# Antibody Fv variants against a bacterial cytotoxin

The target is a bacterial cytotoxin: MKIIRSPRFDRAYKKLPNEIKELFKNKFRLFISSNMKHPSLRVKRIKGTKDIWEASIGMNYRFTFQKIESNVNLRVIGGHKVVEKP

Starting Fv, with heavy (H:) and light (L:) chains each numbered sequentially: VH: EVQLVESGGGLVKPGGSLRLSCAASGFTFSNFDMHWVRQTPEKRLEWVATINYNGSETYFPDSVKGRFTISRDNAKNSLYLQMNSLRAEDTAVYYCARMPGPPWDDPEYGKAVWGQGTTVTVSS VL: DIVMTQTPLSLSVTPGQPASISCKSSQRLDEEEDPSVVNWYLQKPGQSPQLLIYYDDDRASGVPDRFSGSGSGTDFTLKISRVEAEDVGVYYCMQEKDDHLTFGGGTKVEIK

Here is the predicted structure of the unmutated complex.
Amino acid sequence: MKIIRSPRFDRAYKKLPNEIKELFKNKFRLFISSNMKHPSLRVKRIKGTKDIWEASIGMNYRFTFQKIESNVNLRVIGGHKVVEKP
Amino acid sequence: EVQLVESGGGLVKPGGSLRLSCAASGFTFSNFDMHWVRQTPEKRLEWVATINYNGSETYFPDSVKGRFTISRDNAKNSLYLQMNSLRAEDTAVYYCARMPGPPWDDPEYGKAVWGQGTTVTVSS
Amino acid sequence: DIVMTQTPLSLSVTPGQPASISCKSSQRLDEEEDPSVVNWYLQKPGQSPQLLIYYDDDRASGVPDRFSGSGSGTDFTLKISRVEAEDVGVYYCMQEKDDHLTFGGGTKVEIK
Repeated sequence: MKIIRSPRFDRAYKKLPNEIKELFKNKFRLFISSNMKHPSLRVKRIKGTKDIWEASIGMNYRFTFQKIESNVNLRVIGGHKVVEKP
Repeated sequence: EVQLVESGGGLVKPGGSLRLSCAASGFTFSNFDMHWVRQTPEKRLEWVATINYNGSETYFPDSVKGRFTISRDNAKNSLYLQMNSLRAEDTAVYYCARMPGPPWDDPEYGKAVWGQGTTVTVSS
Repeated sequence: DIVMTQTPLSLSVTPGQPASISCKSSQRLDEEEDPSVVNWYLQKPGQSPQLLIYYDDDRASGVPDRFSGSGSGTDFTLKISRVEAEDVGVYYCMQEKDDHLTFGGGTKVEIK
């Protein structure tokens, strides 16, 4: 699994509280090691999009990503509103 | 060593077309979004185009939308800017650039890389 | 598009004295679903722009700690605690909200 980071993801990550950055790092290790399949991630496709997905990191935070061949493109991270523009 | 080298600039008449190229080396080109930025004779910096890592998304300011297209060939580590319907206000030095991001898993992301630029002059 | 208003247009600074450059955005850059950051570049005479500060307040590799960035919302500042002769050039801020990049108009810094 190759991870690609979008600038939008990086901008959103920068603005996160430090506690949420640490929570993401922990969930992201799980995301990689479980090949996105761990139940606590609650991975699901976002309705109305072409292959854009979300994963939960807790405390009402999530990130969105796109699966393209063997790549995972991280798109944005934040609260519930990020799914409105994933 | 990370490098970006632009080429294809020159003198062109208004209404003409020009294609710029950018050769990348020293980094995994297909991991990064790429940009074209121009500097006018007045020394203003203006963003011109962005293409994401695999070419599936492109972005342009209104000033060039519909006239310019951006493309990449990841197999050749190359970025392109096709400029059509050129106007005098498009006269500038054109840079290709890779913009920085947080280096939380790879220190390479914390670097910006700009080429030396290629000059485009649109004049009668 | 977001306008970045950069002030002053020029500075003439005695060596060793502080300098401050302001960028003000026409919209807030801290909206959760598509936030932005401000980057700062220096273009020395005859050179391409070089990164000084990225993501509001992170110093690029090799940039002296006399350079610092700060700000939030619409107001962003680059500070140079003690200007040196090598700091001469034009400074630009840049933001990237909505994947649209806009630059400030530049601040020319000279030694008097």

Every structure and outcome here comes from computational prediction, with nothing measured in a laboratory.

1. L:p.Glu33Ala/L:p.Pro35Gly is strongly disfavored by the calculation against the starting design, which remains the reference (the best design so far). In the reference's CDR-L1, L:Glu33 makes a backbone hydrogen bond to target Arg8, while L:Pro35 makes one to target Arg11 and rests against Arg11, Ala12 and Lys15. The variant cannot be placed reliably. Trading rigid proline for glycine may loosen the loop, though the two changes are not separated.

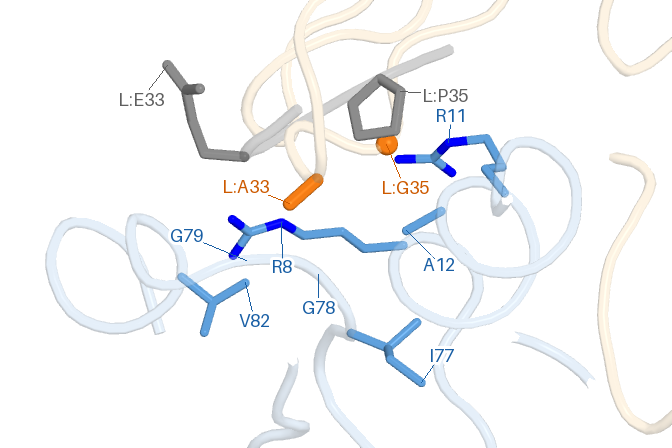
L:p.Glu33Ala/L:p.Pro35Gly near target Arg8, Arg11 and Ala12, with old side chains gray, new ones orange and target residues blue. Here and below, any dashes link polar atoms that lie close in one sampled model; a bond that most other predictions lack is treated as absent in the text.

2. L:p.Ser36Asp gives much lower predicted affinity and is dropped. L:Ser36 makes a backbone hydrogen bond to target Lys15, and the aspartate variant has no dependable binding geometry. An acid near lysine looks attractive, but this loop is already very acidic, and another carboxylate may repel its neighbors or be costly to bury.

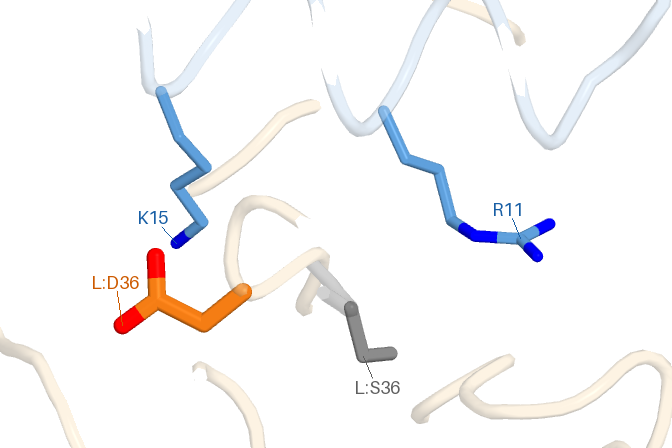
L:p.Ser36Asp laid onto the reference pose, beside target Arg11 and Lys15.

3. H:p.Pro102Gly/L:p.Glu32Met/L:p.Asp58Glu is heavily disfavored by the calculation. In the reference, H:Pro102 of CDR-H3 makes a backbone hydrogen bond to target Arg5 and lies against Asp10. L:Asp58 of CDR-L2 forms a salt bridge with target Lys14, and L:Glu32 only grazes target Gly79 and Lys81. No trustworthy complex emerges, so a more flexible CDR-H3 and a misplaced carboxylate are both possible causes.

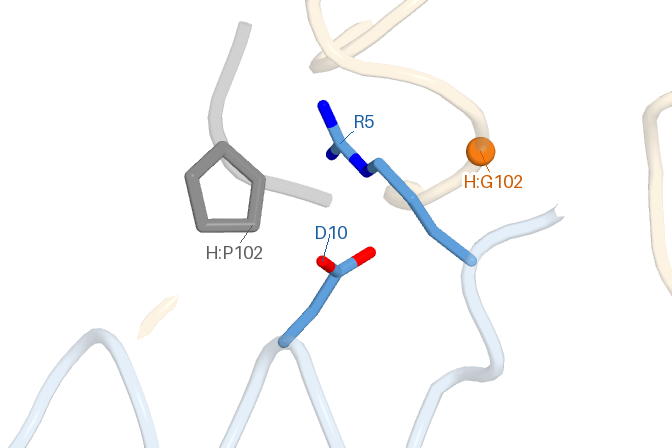
H:p.Pro102Gly laid onto the reference pose, with target Arg5 and Asp10.

4. With L:p.Leu29Met/L:p.Glu33Asp, predicted affinity is much higher, and the variant becomes the reference. L:Leu29 skims target Lys15, whereas L:Met29 has no lasting contact. L:Asp33 keeps the backbone hydrogen bond to target Arg8, and L:Asp34 now leans on that arginine. L:Val37 loses its contact with target Lys14, and L:Asp99 its salt bridge to target Arg11. CDR-L1 may sit better, but these contacts do not explain so large a gain.

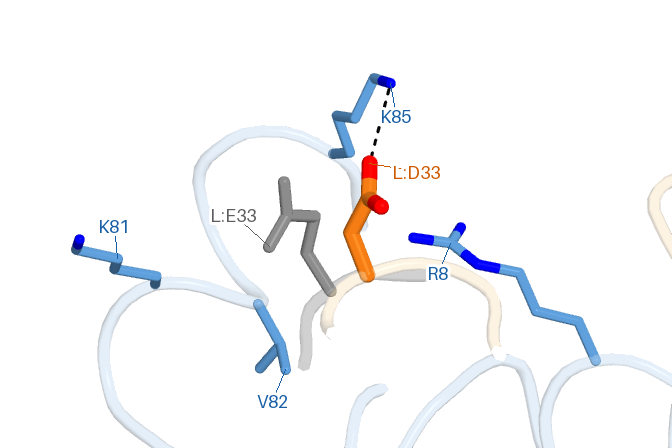
L:p.Glu33Asp with target Arg8, Lys81, Val82 and Lys85.

5. H:p.Asn31Ile/H:p.Asp105Tyr/L:p.Asp34Asn lowers predicted affinity and is not kept. H:Ile31 trades a hydrogen bond to target Lys2 for contact with Ile4. H:Tyr105 gives up the salt bridge to target Arg5 and lies against Ile3 and Phe28, while H:Tyr109 gains a hydrogen bond to the target Ile3 backbone. L:Asn34 lets go of target Arg8 and Arg11, and L:Asp33 loses its bond to Arg8. Removing two acids that face arginines plausibly outweighs the new nonpolar contacts.

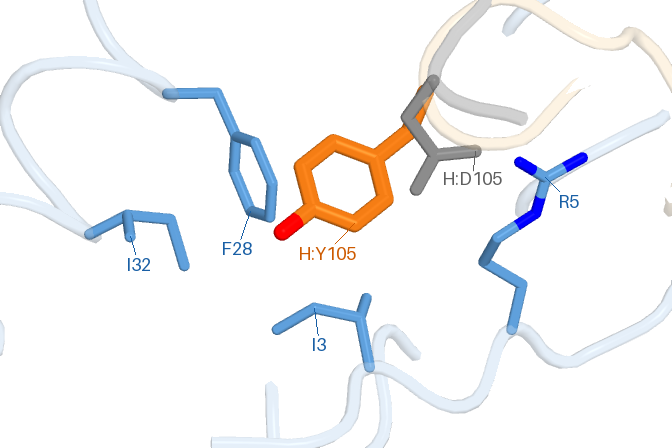
H:p.Asp105Tyr among target Ile3, Arg5, Phe28 and Ile32.

6. H:p.Asn31Ile alone is favored by the calculation and joins the reference. This CDR-H1 position exchanges its hydrogen bond to target Lys2 for packing against Lys2 and Ile4. A branched hydrocarbon probably suits this strand, where an isoleucine and the aliphatic stem of a lysine offer nonpolar surface. The loss in trial 5 therefore points to one or both of its other changes.

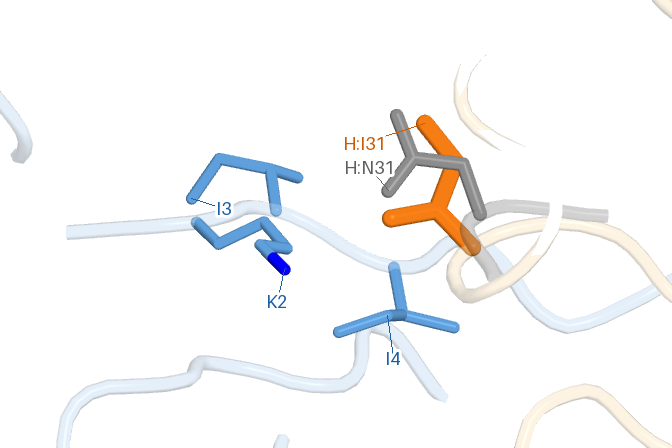
H:p.Asn31Ile beside target Lys2, Ile3 and Ile4.

7. For H:p.Ser30Ala/H:p.Tyr109Leu, predicted affinity is far lower, so the reference stands. H:Ser30 has only a faint contact with target Lys2, which alanine does not maintain. H:Tyr109 lies against target Arg5, which leucine hardly reaches. Aromatic rings pair well with arginine's flat, charged end, making the lost ring the likelier cause, although it is not isolated.

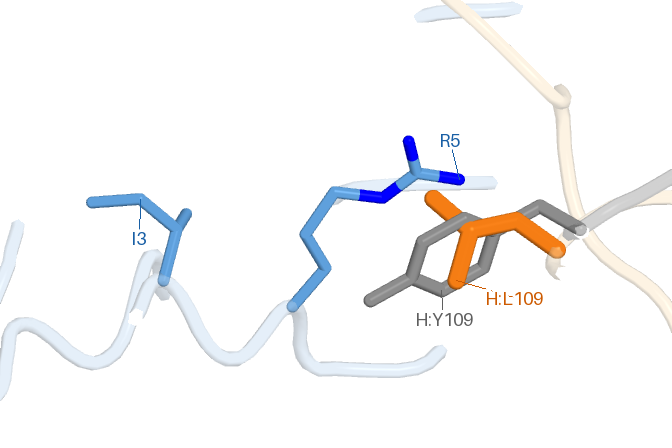
H:p.Tyr109Leu with target Ile3 and Arg5.

8. H:p.Pro102Tyr/L:p.Glu96Trp is disfavored by the calculation. H:Tyr102 retains proline's contacts with target Arg5, Asp10 and Tyr13, adds a backbone hydrogen bond to Asp10 and reaches Lys14. H:Trp104 also gains a hydrogen bond to target Asp10. In CDR-L3, L:Trp96 meets target Pro7, where glutamate only brushes Arg11. The added contacts do not account for the decline, which may reflect lost loop rigidity or lost negative charge.

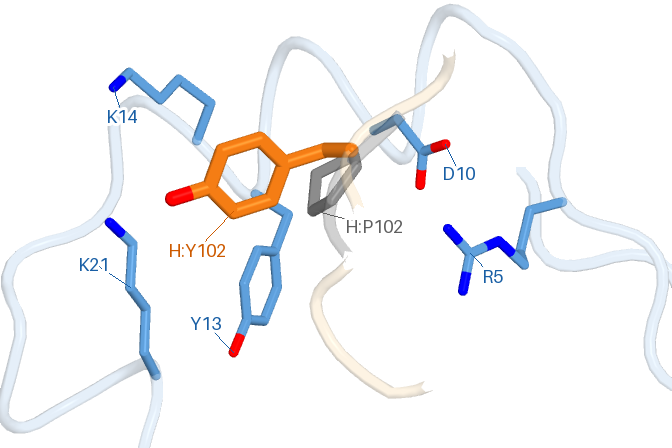
H:p.Pro102Tyr with target Arg5, Asp10, Tyr13 and Lys14.

9. L:p.Asp34Asn by itself has lower predicted affinity and is set aside. L:Asp34 rests on target Arg8 and forms a salt bridge with Arg11, whereas asparagine keeps only a marginal contact with Arg11. Since the two side chains are nearly the same size, charge appears to be what helps here.

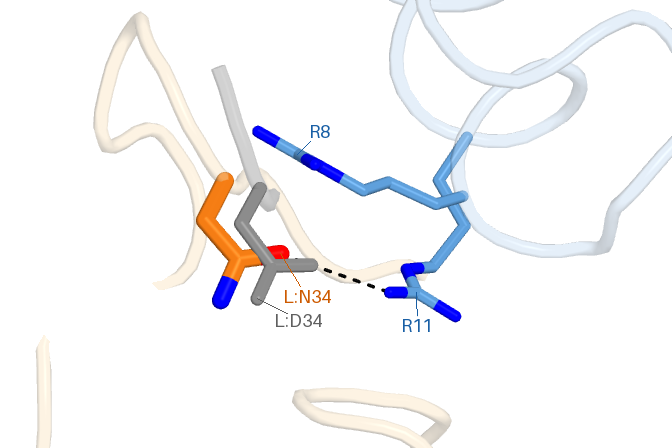
L:p.Asp34Asn beside target Arg8 and Arg11.

10. H:p.Tyr53Ile/L:p.Tyr55Arg is strongly disfavored by the calculation. In the reference, H:Tyr53 of CDR-H2 touches target Ile4. L:Tyr55 of CDR-L2 lies across target Asp10, Arg11 and Lys14, with a backbone hydrogen bond to Lys14. The variant's placement is too uncertain to read. An arginine beside two basic target residues could be repelled, but the loss of either ring may also matter.

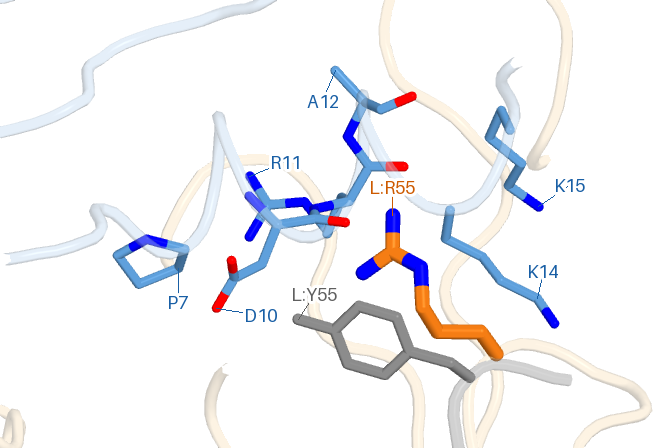
L:p.Tyr55Arg laid onto the reference pose, near target Asp10, Arg11, Lys14 and Lys15.

11. H:p.Pro102Tyr/L:p.Tyr55Glu sharply lowers predicted affinity. Both original residues touch target Asp10, with H:Pro102 also meeting target Arg5 and Tyr13, and L:Tyr55 target Arg11 and Lys14. The variant yields no reliable complex. Neither charge fares well in place of L:Tyr55, which suggests that the ring matters, though each comes with a second change.

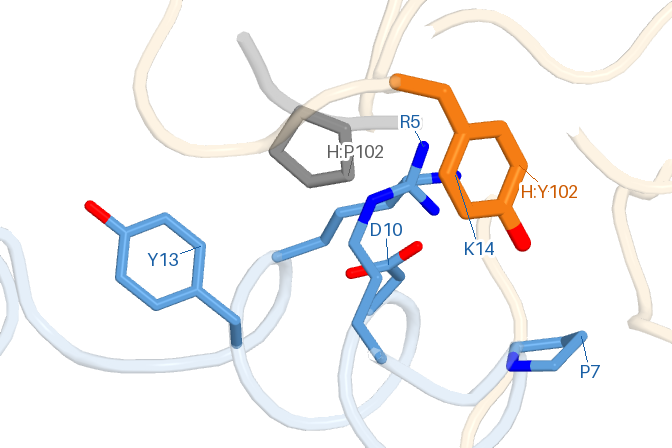
H:p.Pro102Tyr near target Arg5, Pro7, Asp10, Tyr13 and Lys14.

12. With H:p.Ile31Asn/H:p.Pro102Ile/L:p.Asp33Glu, predicted affinity is lower than the reference's. H:Asn31 recovers its hydrogen bond to target Lys2 and still touches Ile4. H:Ile102 keeps proline's contacts, adding a backbone hydrogen bond to target Asp10 and contact with Lys14. L:Glu33 holds the backbone bond to target Arg8 but lacks the salt bridge that aspartate makes in this reference, while L:Glu96 gains one to target Arg11. Undoing trial 6 could explain the decline, so H:Ile102 cannot be judged separately.

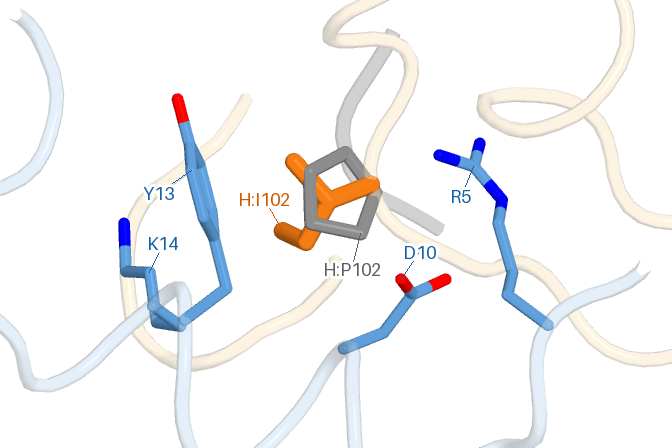
H:p.Pro102Ile with target Arg5, Asp10, Tyr13 and Lys14.

13. L:p.Tyr55Leu is disfavored by the calculation by a wide margin. Leucine touches the same target residues as tyrosine, Asp10, Arg11 and Lys14, but the Fv shifts. H:Asp33 leaves target Pro7, H:Tyr53 leaves target Ile4, and H:Pro102 swaps its backbone hydrogen bond to target Arg5 for packing against Arg5 and Ser6. A new salt bridge from H:Glu57 to target Arg75 does not compensate. This single change suggests that the tyrosine helps orient the whole Fv.

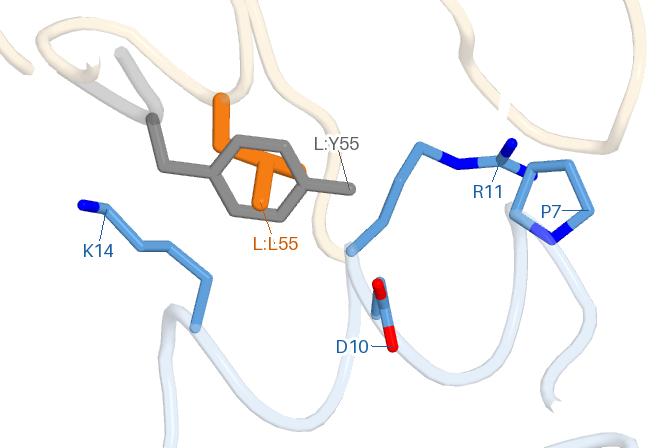
L:p.Tyr55Leu with target Pro7, Asp10, Arg11 and Lys14.

14. H:p.Tyr109Phe leaves predicted affinity essentially unchanged, and the reference keeps tyrosine. Phenylalanine lies against target Arg5 just as tyrosine does. The hydroxyl seems dispensable here, consistent with the idea from trial 7 that the ring provides the useful contact.

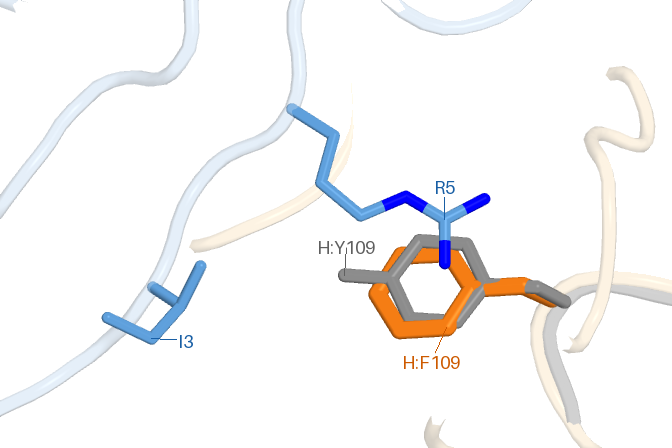
H:p.Tyr109Phe beside target Ile3 and Arg5.

15. L:p.Asp33Ala/L:p.Pro35Ala/L:p.Ser36Gly is about neutral in the calculation and is not adopted. The backbone hydrogen bonds to target Arg8, Arg11 and Lys15 all survive. The salt bridges from L:Asp33 and L:Asp34 disappear, L:Ala35 packs only against target Arg11, and H:Pro102 loses target Tyr13. L:Glu32 may compensate by touching target Gly78 and hydrogen bonding to the Gly79 backbone. This stretch seems to rely largely on its main chain. The result also casts suspicion on L:Gly35 in trial 1, although the backgrounds differ.

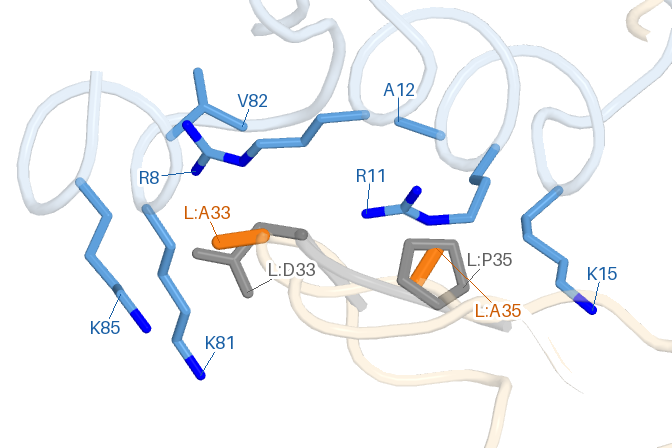
L:p.Asp33Ala/L:p.Pro35Ala near target Arg8, Arg11, Ala12 and Lys15.

16. H:p.Asp33Trp/L:p.Met29Leu/L:p.Asp34Asn has higher predicted affinity, and all three changes enter the reference. In CDR-H1, H:Trp33 covers target Ser6 as well as the Pro7 that aspartate touches. Neither L:Leu29 nor L:Asn34 holds a steady contact, L:Asp33 loses its backbone bond to target Arg8, and L:Pro35 lifts off target Arg11 and Ala12. Meanwhile, H:Tyr109 bonds to the target Ile3 backbone, and L:Glu96 gains packing and a backbone hydrogen bond with target Arg11. Because L:p.Asp34Asn alone is disfavored, a broad ring against proline is a plausible source of the gain, but no variant isolates it.

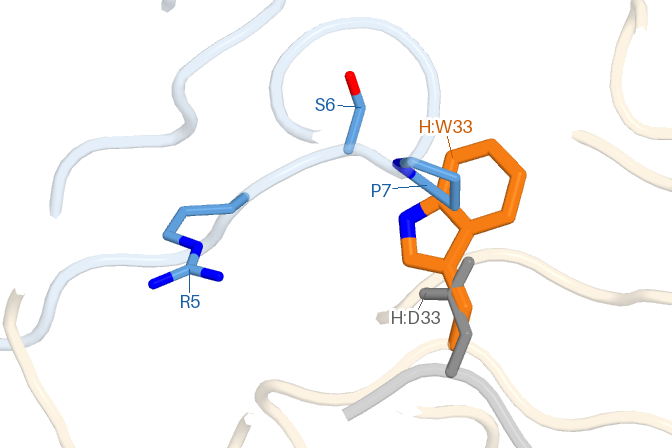
H:p.Asp33Trp with target Arg5, Ser6 and Pro7.

17. L:p.Ser36Gly makes no appreciable difference to predicted affinity, and serine stays. The backbone hydrogen bond to target Lys15 persists. L:Pro35 regains contact with target Arg11, while L:Glu96 loses its packing and backbone bond there. As in trial 15, the serine side chain appears unnecessary, so trial 2 probably reflects what aspartate adds.

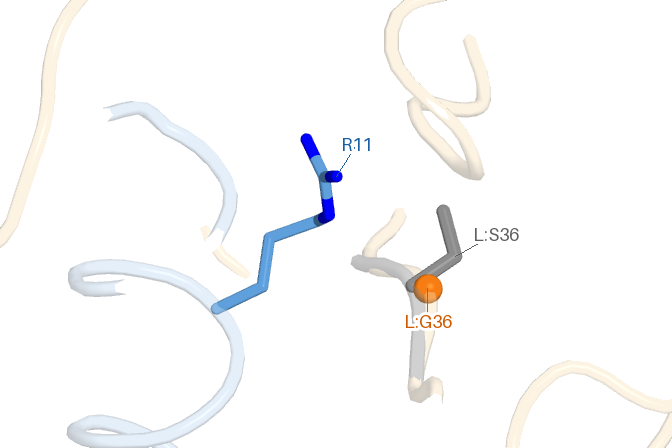
L:p.Ser36Gly near target Arg11.

18. L:p.Asp33Thr/L:p.Val37Gly/L:p.Asp58Phe gives far lower predicted affinity and is discarded. L:Thr33 touches target Lys81, where aspartate has no stable partner, but L:Gly37 loses valine's contact with target Arg11. L:Phe58 rests against target Lys14 in place of a salt bridge, and L:Glu96 loses its salt bridge to target Arg11. Poorer pairing with these two basic residues is the likely cost, with each change's share unresolved.

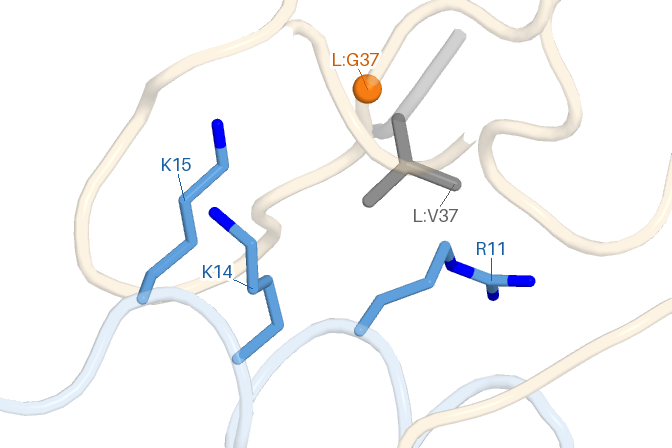
L:p.Val37Gly with target Arg11, Lys14 and Lys15.

The best design overall is the variant from trial 16: VH: EVQLVESGGGLVKPGGSLRLSCAASGFTFSIFWMHWVRQTPEKRLEWVATINYNGSETYFPDSVKGRFTISRDNAKNSLYLQMNSLRAEDTAVYYCARMPGPPWDDPEYGKAVWGQGTTVTVSS VL: DIVMTQTPLSLSVTPGQPASISCKSSQRLDEEDNPSVVNWYLQKPGQSPQLLIYYDDDRASGVPDRFSGSGSGTDFTLKISRVEAEDVGVYYCMQEKDDHLTFGGGTKVEIK

It differs from the start by H:p.Asn31Ile/H:p.Asp33Trp/L:p.Glu33Asp/L:p.Asp34Asn. Its predicted affinity is much higher than the starting design's, and its interface is modelled with confidence.

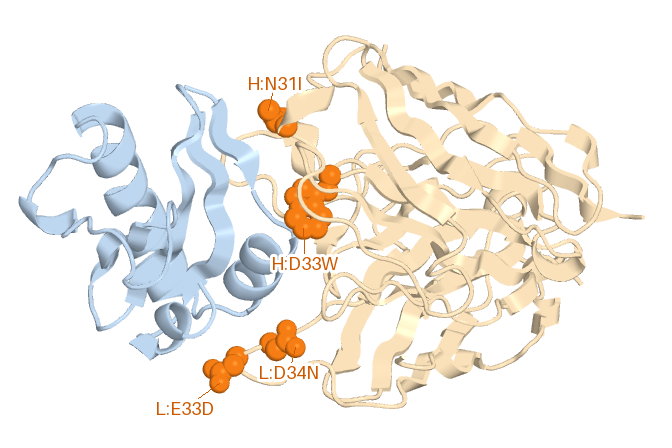
The whole final complex, with the target pale blue, the binder pale orange and side chains that differ from the start as orange spheres.

On the heavy chain, the predictions favor nonpolar and aromatic side chains along the target's N-terminal strand and the residues just after it. H:Ile31 and H:Tyr53 cover target Ile4, and H:Trp33 covers target Ser6 and Pro7. Target Arg5 is best met by an acid at H:Asp105, a tyrosine or phenylalanine at H:109, and the backbone of H:Pro102. H:Trp104 sits against target Phe9, Tyr13, Phe24, Phe28 and Leu74 and looks like a hydrophobic anchor, though no trial changes it.

On the light chain, the predictions favor L:Tyr55 lying across the target's basic helix, supported by L:Val37 and well-placed acids. L:Asp56 pairs with target Lys15, L:Asp57 and L:Asp58 with target Lys14, and L:Glu96 and L:Asp99 with target Arg11. L:36 suits a small, neutral serine or glycine. The acid at L:34 helps when tested alone, although the best design does without it.

The calculation argues most directly against leucine at L:55 and aspartate at L:36. Combined changes also counsel against a charged residue at L:55, replacing H:Pro102, glycine at L:35 or L:37, and removing the ring at H:109 or the acids at H:105 and L:58. Extra contacts alone do not reliably raise predicted affinity.